# Mutating a nanobody against a Flavobacteriales late embryogenesis abundant protein

The starting design is a 119-residue nanobody that settles into no reliable position on its target, a late embryogenesis abundant protein from Flavobacteriales. All structures and binding effects described here are predicted by computation, and none is measured.

Target sequence, possibly one domain of the protein: MKNLKYIAIGLGSFLGIRYLLSLKRAGEKVVIKVSGQRDQITAQGISIRIHYNIQNPTRATIKMTPPLIKLSSGGQLLASSTMQEVEIPSSVKDAKGRIIMNAFAETGNITTKILVPWLSVVAISPQLLTRLQSNDPADKVKIDIETFTQLFTMAGDYPYQEKTSVSL

Starting nanobody: QVQLQESGGGLVQAGGSLRLSCAASGSIFILDIMGWYRQAPGKLRELVAAITSNGNTKYADSVKGRFTISRDNAKNTVYLQMNSLKAEDTAVYYCNALRIVNNRILLYWGQGTQVTVSS

In silico complex, binder last:
Amino acid sequence: MKNLKYIAIGLGSFLGIRYLLSLKRAGEKVVIKVSGQRDQITAQGISIRIHYNIQNPTRATIKMTPPLIKLSSGGQLLASSTMQEVEIPSSVKDAKGRIIMNAFAETGNITTKILVPWLSVVAISPQLLTRLQSNDPADKVKIDIETFTQLFTMAGDYPYQEKTSVSL
Amino acid sequence: QVQLQESGGGLVQAGGSLRLSCAASGSIFILDIMGWYRQAPGKLRELVAAITSNGNTKYADSVKGRFTISRDNAKNTVYLQMNSLKAEDTAVYYCNALRIVNNRILLYWGQGTQVTVSS
Repeated sequence: MKNLKYIAIGLGSFLGIRYLLSLKRAGEKVVIKVSGQRDQITAQGISIRIHYNIQNPTRATIKMTPPLIKLSSGGQLLASSTMQEVEIPSSVKDAKGRIIMNAFAETGNITTKILVPWLSVVAISPQLLTRLQSNDPADKVKIDIETFTQLFTMAGDYPYQEKTSVSL
Repeated sequence: QVQLQESGGGLVQAGGSLRLSCAASGSIFILDIMGWYRQAPGKLRELVAAITSNGNTKYADSVKGRFTISRDNAKNTVYLQMNSLKAEDTAVYYCNALRIVNNRILLYWGQGTQVTVSS
């Protein structure tokens, strides 16, 4: 109830406007740290392990939908063109399933795995198969990781997208 | 060693059909993915169709509904039924296969078979 009380007090003043602007900039300042590596080569495909740390660097509480991941290389989709949800263990969620990120909170290091089917790889090129299994640094493949979520703040609701490239 | 041998290419009139075959010899193992690529003069080699050992398929958009890939795992043979052929289907067609062994992928190519579609 304190958060609702402070919001109500601020809405009628110049300080209320500055608080609302701070909440809007919090959405623009959400920090998503992403890294990835090869995990396992299997008969079905190559699994890629992706590490996330999502940070709320602000004093305001932010809610977000569970993030979705899309992988690509050279502008072409690697996974089966479906986005995959990122599981965030031990997250506190509201009744709608939105993840609650308190002031200055972070998720810590979270790990998810994405299977890239061999059929998706060969549809791009057979040479990509060789490079993805190679340990030679010259054969590393640039993979684009796109992360999608919806942020919910007192100043408004925003779609959020982050694109990060890793070398595998 | 595994060797891939294509057959069934040739000259055909537009609107006609051809059936390509590719037999893998020198392997007692089922190949995990087999497929067909094609290359026209002055163009890059492109996927036509691929099929996994358990029957999942992928087709290039340009051939969907006209071409059908199938395989016989007991014979280590892949087939490409090409119907409603067009002049733009003219190319050298290459058989391709891969085998996944532990954490490595072994890639095999055939020598290619010419398909020519006359108008």

Residues are numbered sequentially along each chain, not by an antibody scheme, and CDR1 to CDR3 are the nanobody's variable loops. Each candidate mutates the running best, initially the starting design, and is compared with it.

## 1. Position 98

Mutating leucine 98 to aspartate gives a predicted loss in binding relative to the running best. A hydrophobic CDR3 side chain becomes short and acidic, but neither design docks reliably, so contacts cannot explain the loss.

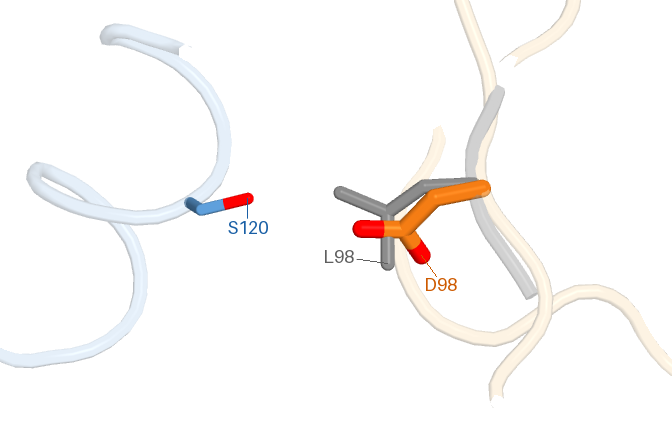
Leucine 98 to aspartate near target Ser120, with the old binder laid onto the new pose; in the close-ups, old side chains are gray, new ones orange and target residues blue. Dashes in these pictures mark polar contacts in a single prediction; some don't hold up in repeat predictions, and the text doesn't count them.

## 2. Positions 98 and 103

For leucine 98 to glutamate with asparagine 103 to serine, both in CDR3, the computed call is worse. The placement remains uncertain. A second acid at 98 hints that charge is unwelcome there, although the serine may contribute.

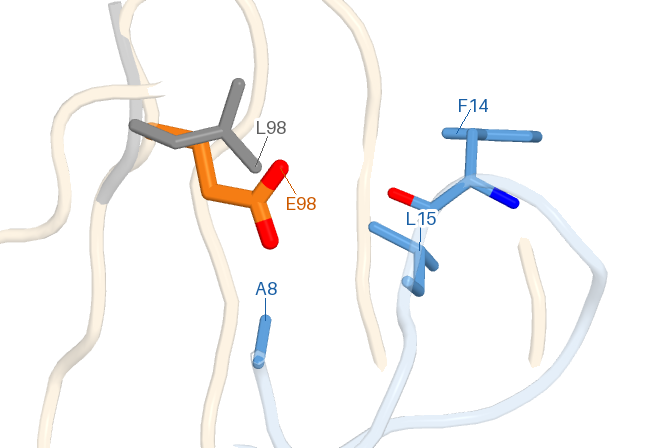
Leucine 98 to glutamate with target Ala8, Phe14 and Leu15, the old binder laid onto the new pose.

## 3. Positions 50 and 98

Alanine 50 to leucine in CDR2, with leucine 98 to isoleucine in CDR3, is a predicted downgrade to binding. Position 98 stays hydrophobic but branches closer to the backbone, while position 50 grows. Without a dependable pose, the cause is unclear.

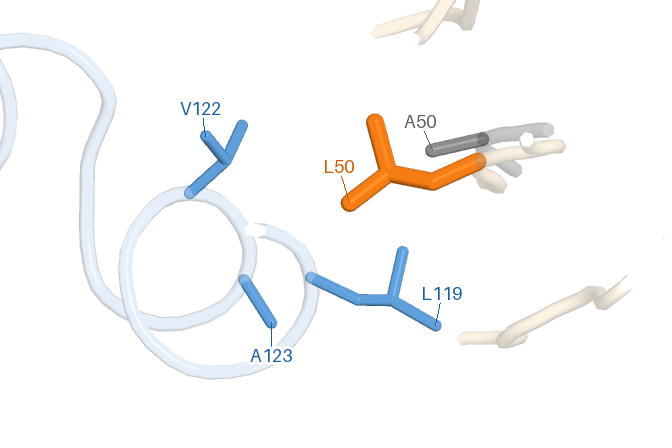
Alanine 50 to leucine with target Leu119, Val122 and Ala123.

## 4. Position 33

For isoleucine 33 to proline, predicted binding is roughly at parity with the running best. Proline constrains the CDR1 backbone, but the nanobody still finds no settled position. The starting design is retained.

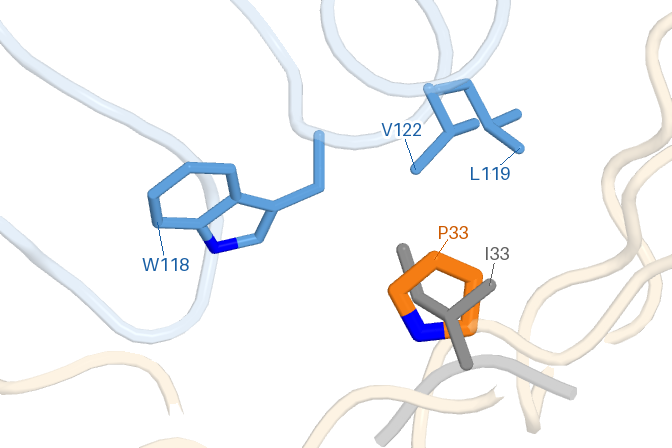
Isoleucine 33 to proline with target Trp118, Leu119 and Val122.

## 5. Positions 33 and 58

For isoleucine 33 to valine in CDR1 with lysine 58 to arginine in CDR2, the computed call is better. A defined pose now appears on a helical part of the target. Val33 grazes the target's Trp118 and Leu119, while Arg58 rests against its Leu119 and Ala123.

Arginine keeps the positive charge and offers a broad, flat end group that may suit this nonpolar surface. The contributions of the two mutations cannot be separated, and both are carried forward.

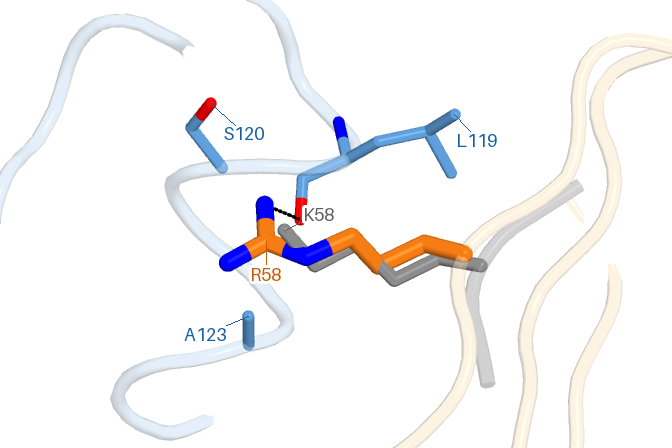
Lysine 58 to arginine with target Leu119, Ser120 and Ala123.

## 6. Position 100

Isoleucine 100 to valine, in CDR3, is a predicted upgrade. Ile100 lies against the target's Thr42, Ala43 and Trp118, where a strand and its adjoining loop meet a helix. Val100 keeps these contacts and adds the target's Ile41.

Elsewhere, the nanobody's Asp32 gains contact with target Ala43, and its Val33 and Leu98 close against target Trp118, although its Tyr37 loses a hydrogen bond to the backbone of target Val122. Removing one methyl group apparently lets the loops seat more closely. This candidate becomes the running best.

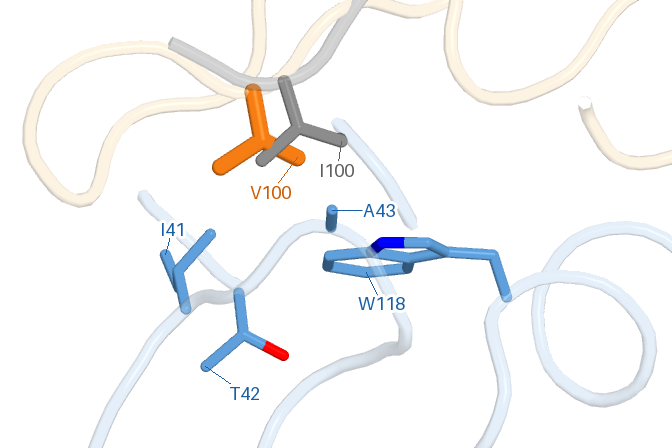
Isoleucine 100 to valine with target Ile41, Thr42, Ala43 and Trp118.

## 7. Positions 50 and 103

Alanine 50 to leucine in CDR2, with asparagine 103 to methionine in CDR3, produces a large loss in predicted binding. Ala50 lightly touches the target's Leu119 and Val122, while Asn103 lies against target Ile41 and hydrogen-bonds to its backbone. After mutation the pose becomes unreliable. Methionine cannot replace the amide's hydrogen bond, and leucine may crowd the helix.

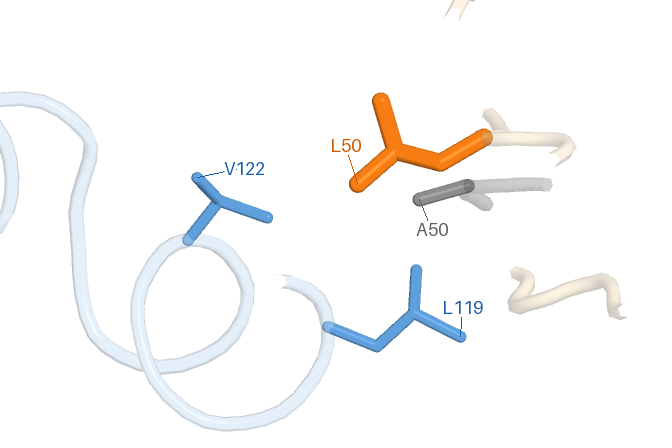
Alanine 50 to leucine with target Leu119 and Val122.

## 8. Positions 100 and 103

For valine 100 to threonine with asparagine 103 to isoleucine, the computed call is far worse. Both CDR3 residues originally contact target Ile41, and the candidate has no dependable pose. Threonine brings a hydroxyl to a largely nonpolar contact, while isoleucine removes a hydrogen-bonding group. Either could be responsible.

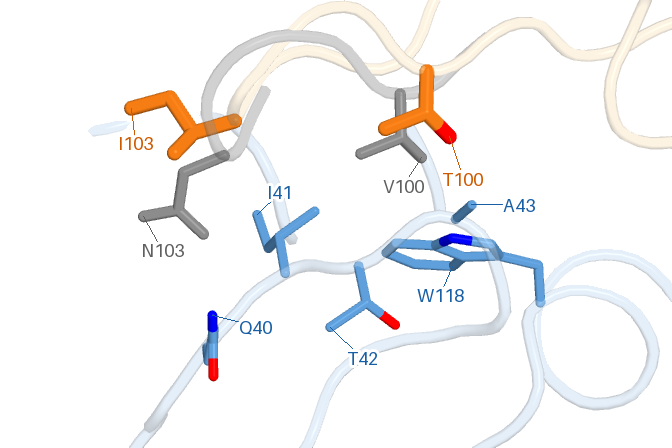
Valine 100 to threonine and asparagine 103 to isoleucine with target Gln40, Ile41, Thr42, Ala43 and Trp118.

## 9. Positions 33 and 104

Valine 33 to phenylalanine in CDR1, with arginine 104 to aspartate in CDR3, is a predicted downgrade. Position 33 trades the target's Trp118 for its Leu119 and Val122, suggesting that the ring does not fit where valine sits. The charge reversal at 104 keeps a glancing contact with target Ile41 but drops one with Gln133, and may also matter.

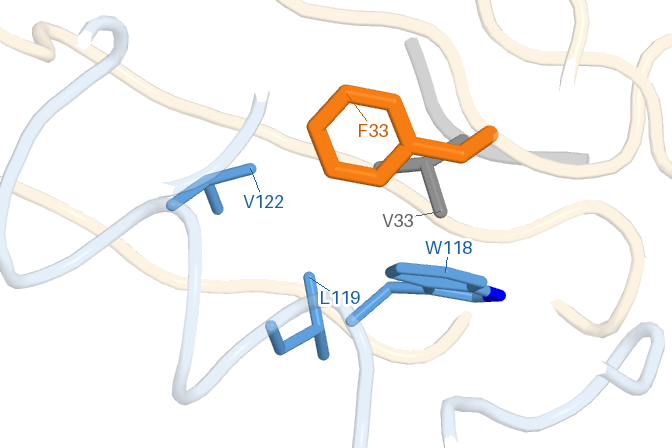
Valine 33 to phenylalanine with target Trp118, Leu119 and Val122.

## 10. Position 33

With valine 33 to asparagine, predicted binding falls far below that of the running best. Val33 presses against target Trp118, whereas Asn33 only skims Trp118 and Leu119. This CDR1 mutation is made alone and changes size little, so the likely cause is a polar amide facing a hydrophobic surface.

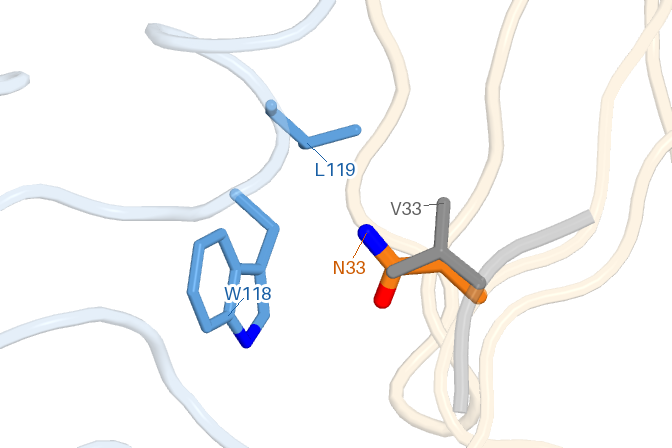
Valine 33 to asparagine with target Trp118 and Leu119.

## 11. Positions 54 and 56

For asparagine 54 to aspartate with asparagine 56 to arginine, the computed call is about the same. Position 54 has no persistent target contact in either form, and position 56 only brushes target Leu119 in both. This edge of CDR2 seems peripheral enough to tolerate the charges. Neither mutation is kept.

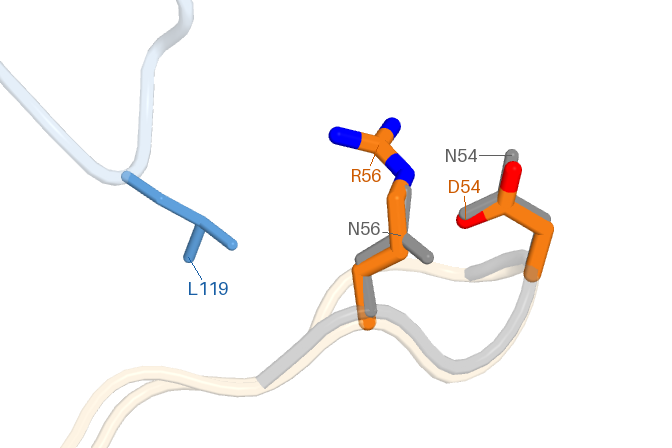
Asparagine 56 to arginine and asparagine 54 to aspartate with target Leu119.

## 12. Positions 103 and 107

Asparagine 103 to aspartate with leucine 107 to proline, both in CDR3, is a severe predicted downgrade. Asp103 loses the hydrogen bond to target Ile41 and makes only slight contact. If that bond goes to a backbone carbonyl, it needs a donor, which aspartate's carboxylate lacks. Pro107 gives up leucine's contact with target Leu129.

The nanobody's Asp32 and Leu98 also lose their hold on the target's Ala43 and Trp118, respectively. Its Tyr37 regains the hydrogen bond to target Val122, which evidently does not compensate.

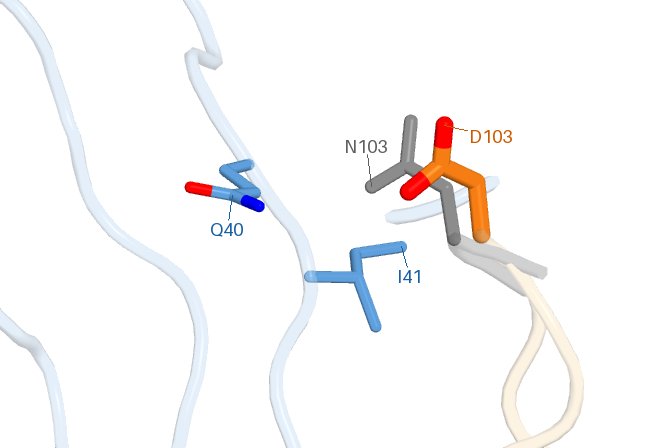
Asparagine 103 to aspartate with target Gln40 and Ile41.

## 13. Positions 58 and 107

Arginine 58 to histidine in CDR2, with leucine 107 to lysine in CDR3, brings a large predicted loss. The original residues cover the target's Leu119 and Ala123, and its Leu129, respectively; the candidate no longer docks reliably. Histidine may lack arginine's reach, while lysine places a charge where a hydrophobic contact was.

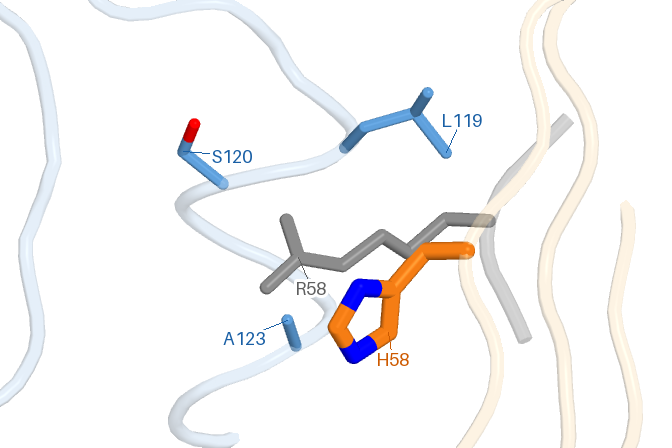
Arginine 58 to histidine with target Leu119, Ser120 and Ala123.

## 14. Positions 103 and 105

For asparagine 103 to tryptophan with isoleucine 105 to arginine, both in CDR3, the computed call is far worse. Ile105 sits among the target's Ile41, Trp118, Leu129 and Gln133, and its backbone hydrogen-bonds to Gln133. The mutations put a charge into this mostly hydrophobic cluster and a bulky ring in place of the Asn103 amide. Either may explain why the pose becomes uncertain.

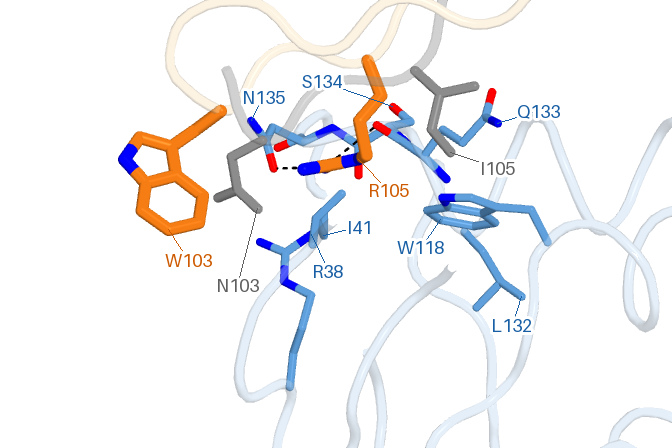
Isoleucine 105 to arginine and asparagine 103 to tryptophan with target Arg38, Ile41, Trp118, Leu132, Gln133, Ser134 and Asn135.

## 15. Positions 57 and 103

Threonine 57 to leucine in CDR2, with asparagine 103 to tryptophan in CDR3, is a steep predicted downgrade. Again no reliable pose remains. Thr57 has only a faint contact with target Leu119, so suspicion falls mainly on losing the Asn103 bond to target Ile41, although that mutation is not isolated.

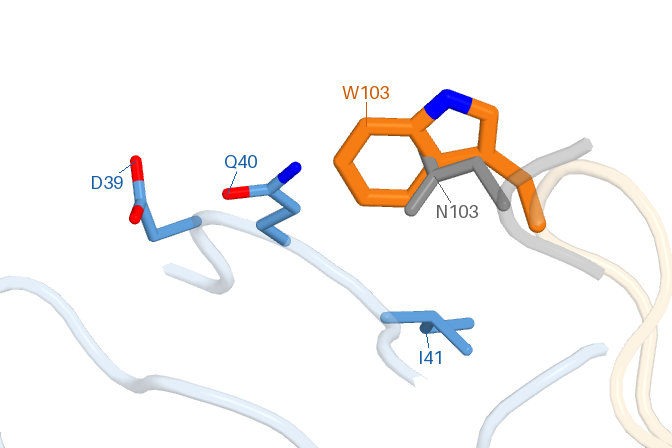
Asparagine 103 to tryptophan with target Asp39, Gln40 and Ile41.

## 16. Positions 31 and 106

Leucine 31 to phenylalanine in CDR1, with leucine 106 to arginine in CDR3, gives a predicted gain over the running best. Neither leucine contacts the target consistently, and nor does Phe31. Arg106 just reaches target Gln133, and the nanobody's Tyr37 recovers its hydrogen bond to the backbone of target Val122.

These modest changes do not fully explain the gain, which may arise indirectly through loop shape. Both mutations are carried forward.

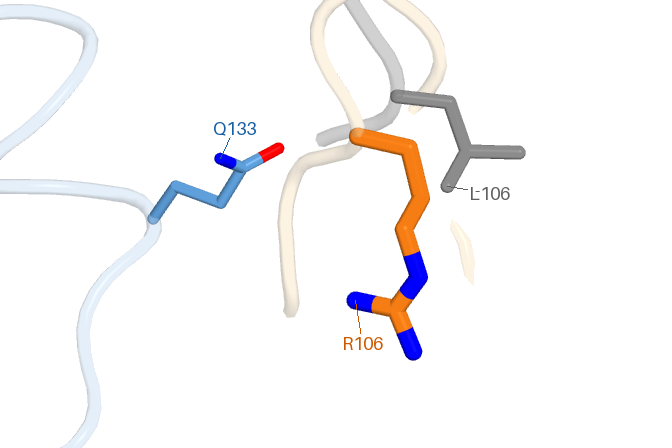
Leucine 106 to arginine with target Gln133.

## 17. Positions 32 and 100

For aspartate 32 to isoleucine in CDR1 with valine 100 to glutamine in CDR3, the computed call is worse. Ile32 keeps the contact with target Ala43, but Gln100 loses target Trp118 and only grazes Ile41, Thr42 and Ala43.

The nanobody's Leu98 gains target Leu129, and its Arg104 meets target Gln133 and hydrogen-bonds to that residue's backbone. However, its Val33, Arg45 and Leu47 lose their packing against the target's Trp118, Pro126 and Val122, respectively. The longer, polar glutamine plausibly shifts the interface, though Ile32 may share responsibility.

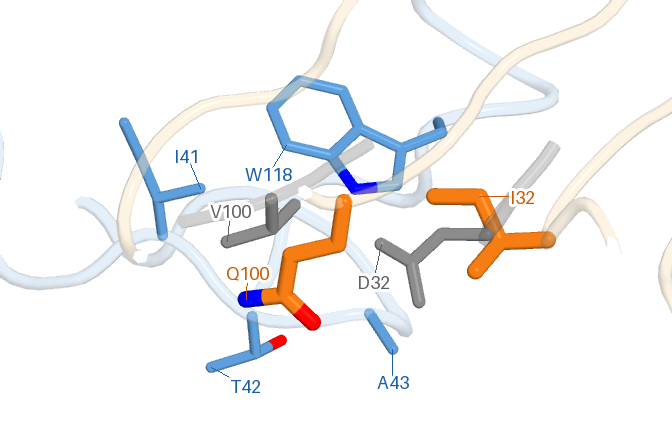
Valine 100 to glutamine and aspartate 32 to isoleucine with target Ile41, Thr42, Ala43 and Trp118.

## 18. Position 107

Leucine 107 to isoleucine, in CDR3, is predicted to be roughly neutral for binding. Both isomers lie against the target's Leu129 and Gln133 and make a backbone hydrogen bond to Gln133. The site appears to accept either branching pattern, and leucine is retained.

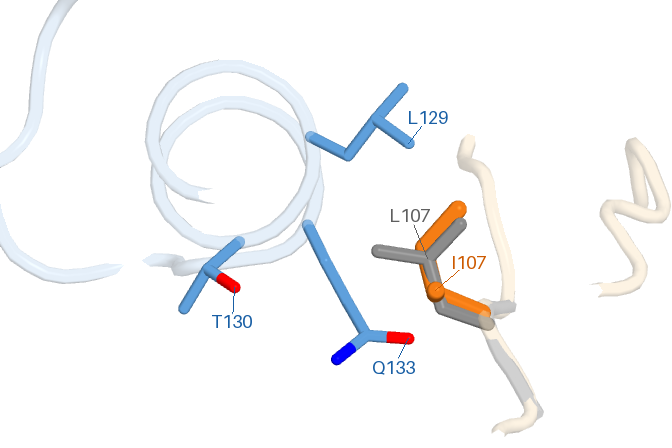
Leucine 107 to isoleucine with target Leu129, Thr130 and Gln133.

## The resulting design

Candidate 16 is the best overall, differing from the start by Phe31, Val33, Arg58, Val100 and Arg106. Its predicted binding is far better than that of the starting design, and its modelled interface carries moderate confidence.

Final nanobody: QVQLQESGGGLVQAGGSLRLSCAASGSIFIFDVMGWYRQAPGKLRELVAAITSNGNTRYADSVKGRFTISRDNAKNTVYLQMNSLKAEDTAVYYCNALRVVNNRIRLYWGQGTQVTVSS

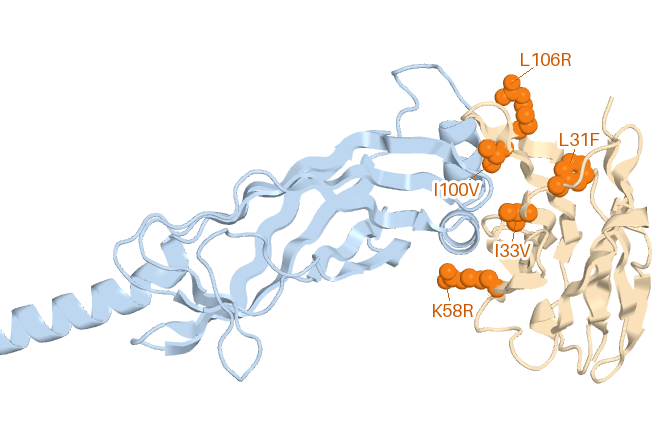
The final complex, with the target pale blue, the nanobody pale orange and side chains that differ from the start as orange spheres.

## What the target asks of a binder

The predictions favor covering the target's largely hydrophobic helical surface, from Trp118 to Gln133, while reaching its neighbouring Ile41 to Ala43. Target Trp118 is central, contacted by the nanobody's Val33, Leu98, Val100 and Ile105. Compact nonpolar residues suit positions 33 and 100, where single mutations favor valine over asparagine and isoleucine, respectively. Ile105 also meets the target's Leu132 and Gln133, and either leucine or isoleucine at 107 covers its Leu129.

Around this core, the nanobody's Thr52 and Arg58 contact target Leu119, and its Asp32 contacts target Ala43. Framework residues Tyr37, Arg45, Leu47 and Trp109 cover the target's Val122, Ala123 and Pro126, though none is tested by mutation. Hydrogen bonds run from the nanobody's Tyr37 and Asn103 to the target backbone at Val122 and Ile41, and from its Leu107 backbone to target Gln133.

The predictions favor keeping asparagine at 103, since every candidate replacing it fares worse, although always with a second mutation. With the same caveat, they discourage bulk at 33 and 50, polar residues at 100, histidine at 58, proline at 107, and charge at 98, 105 and 107. New charge appears better tolerated at the periphery, at positions 54, 56 and 106.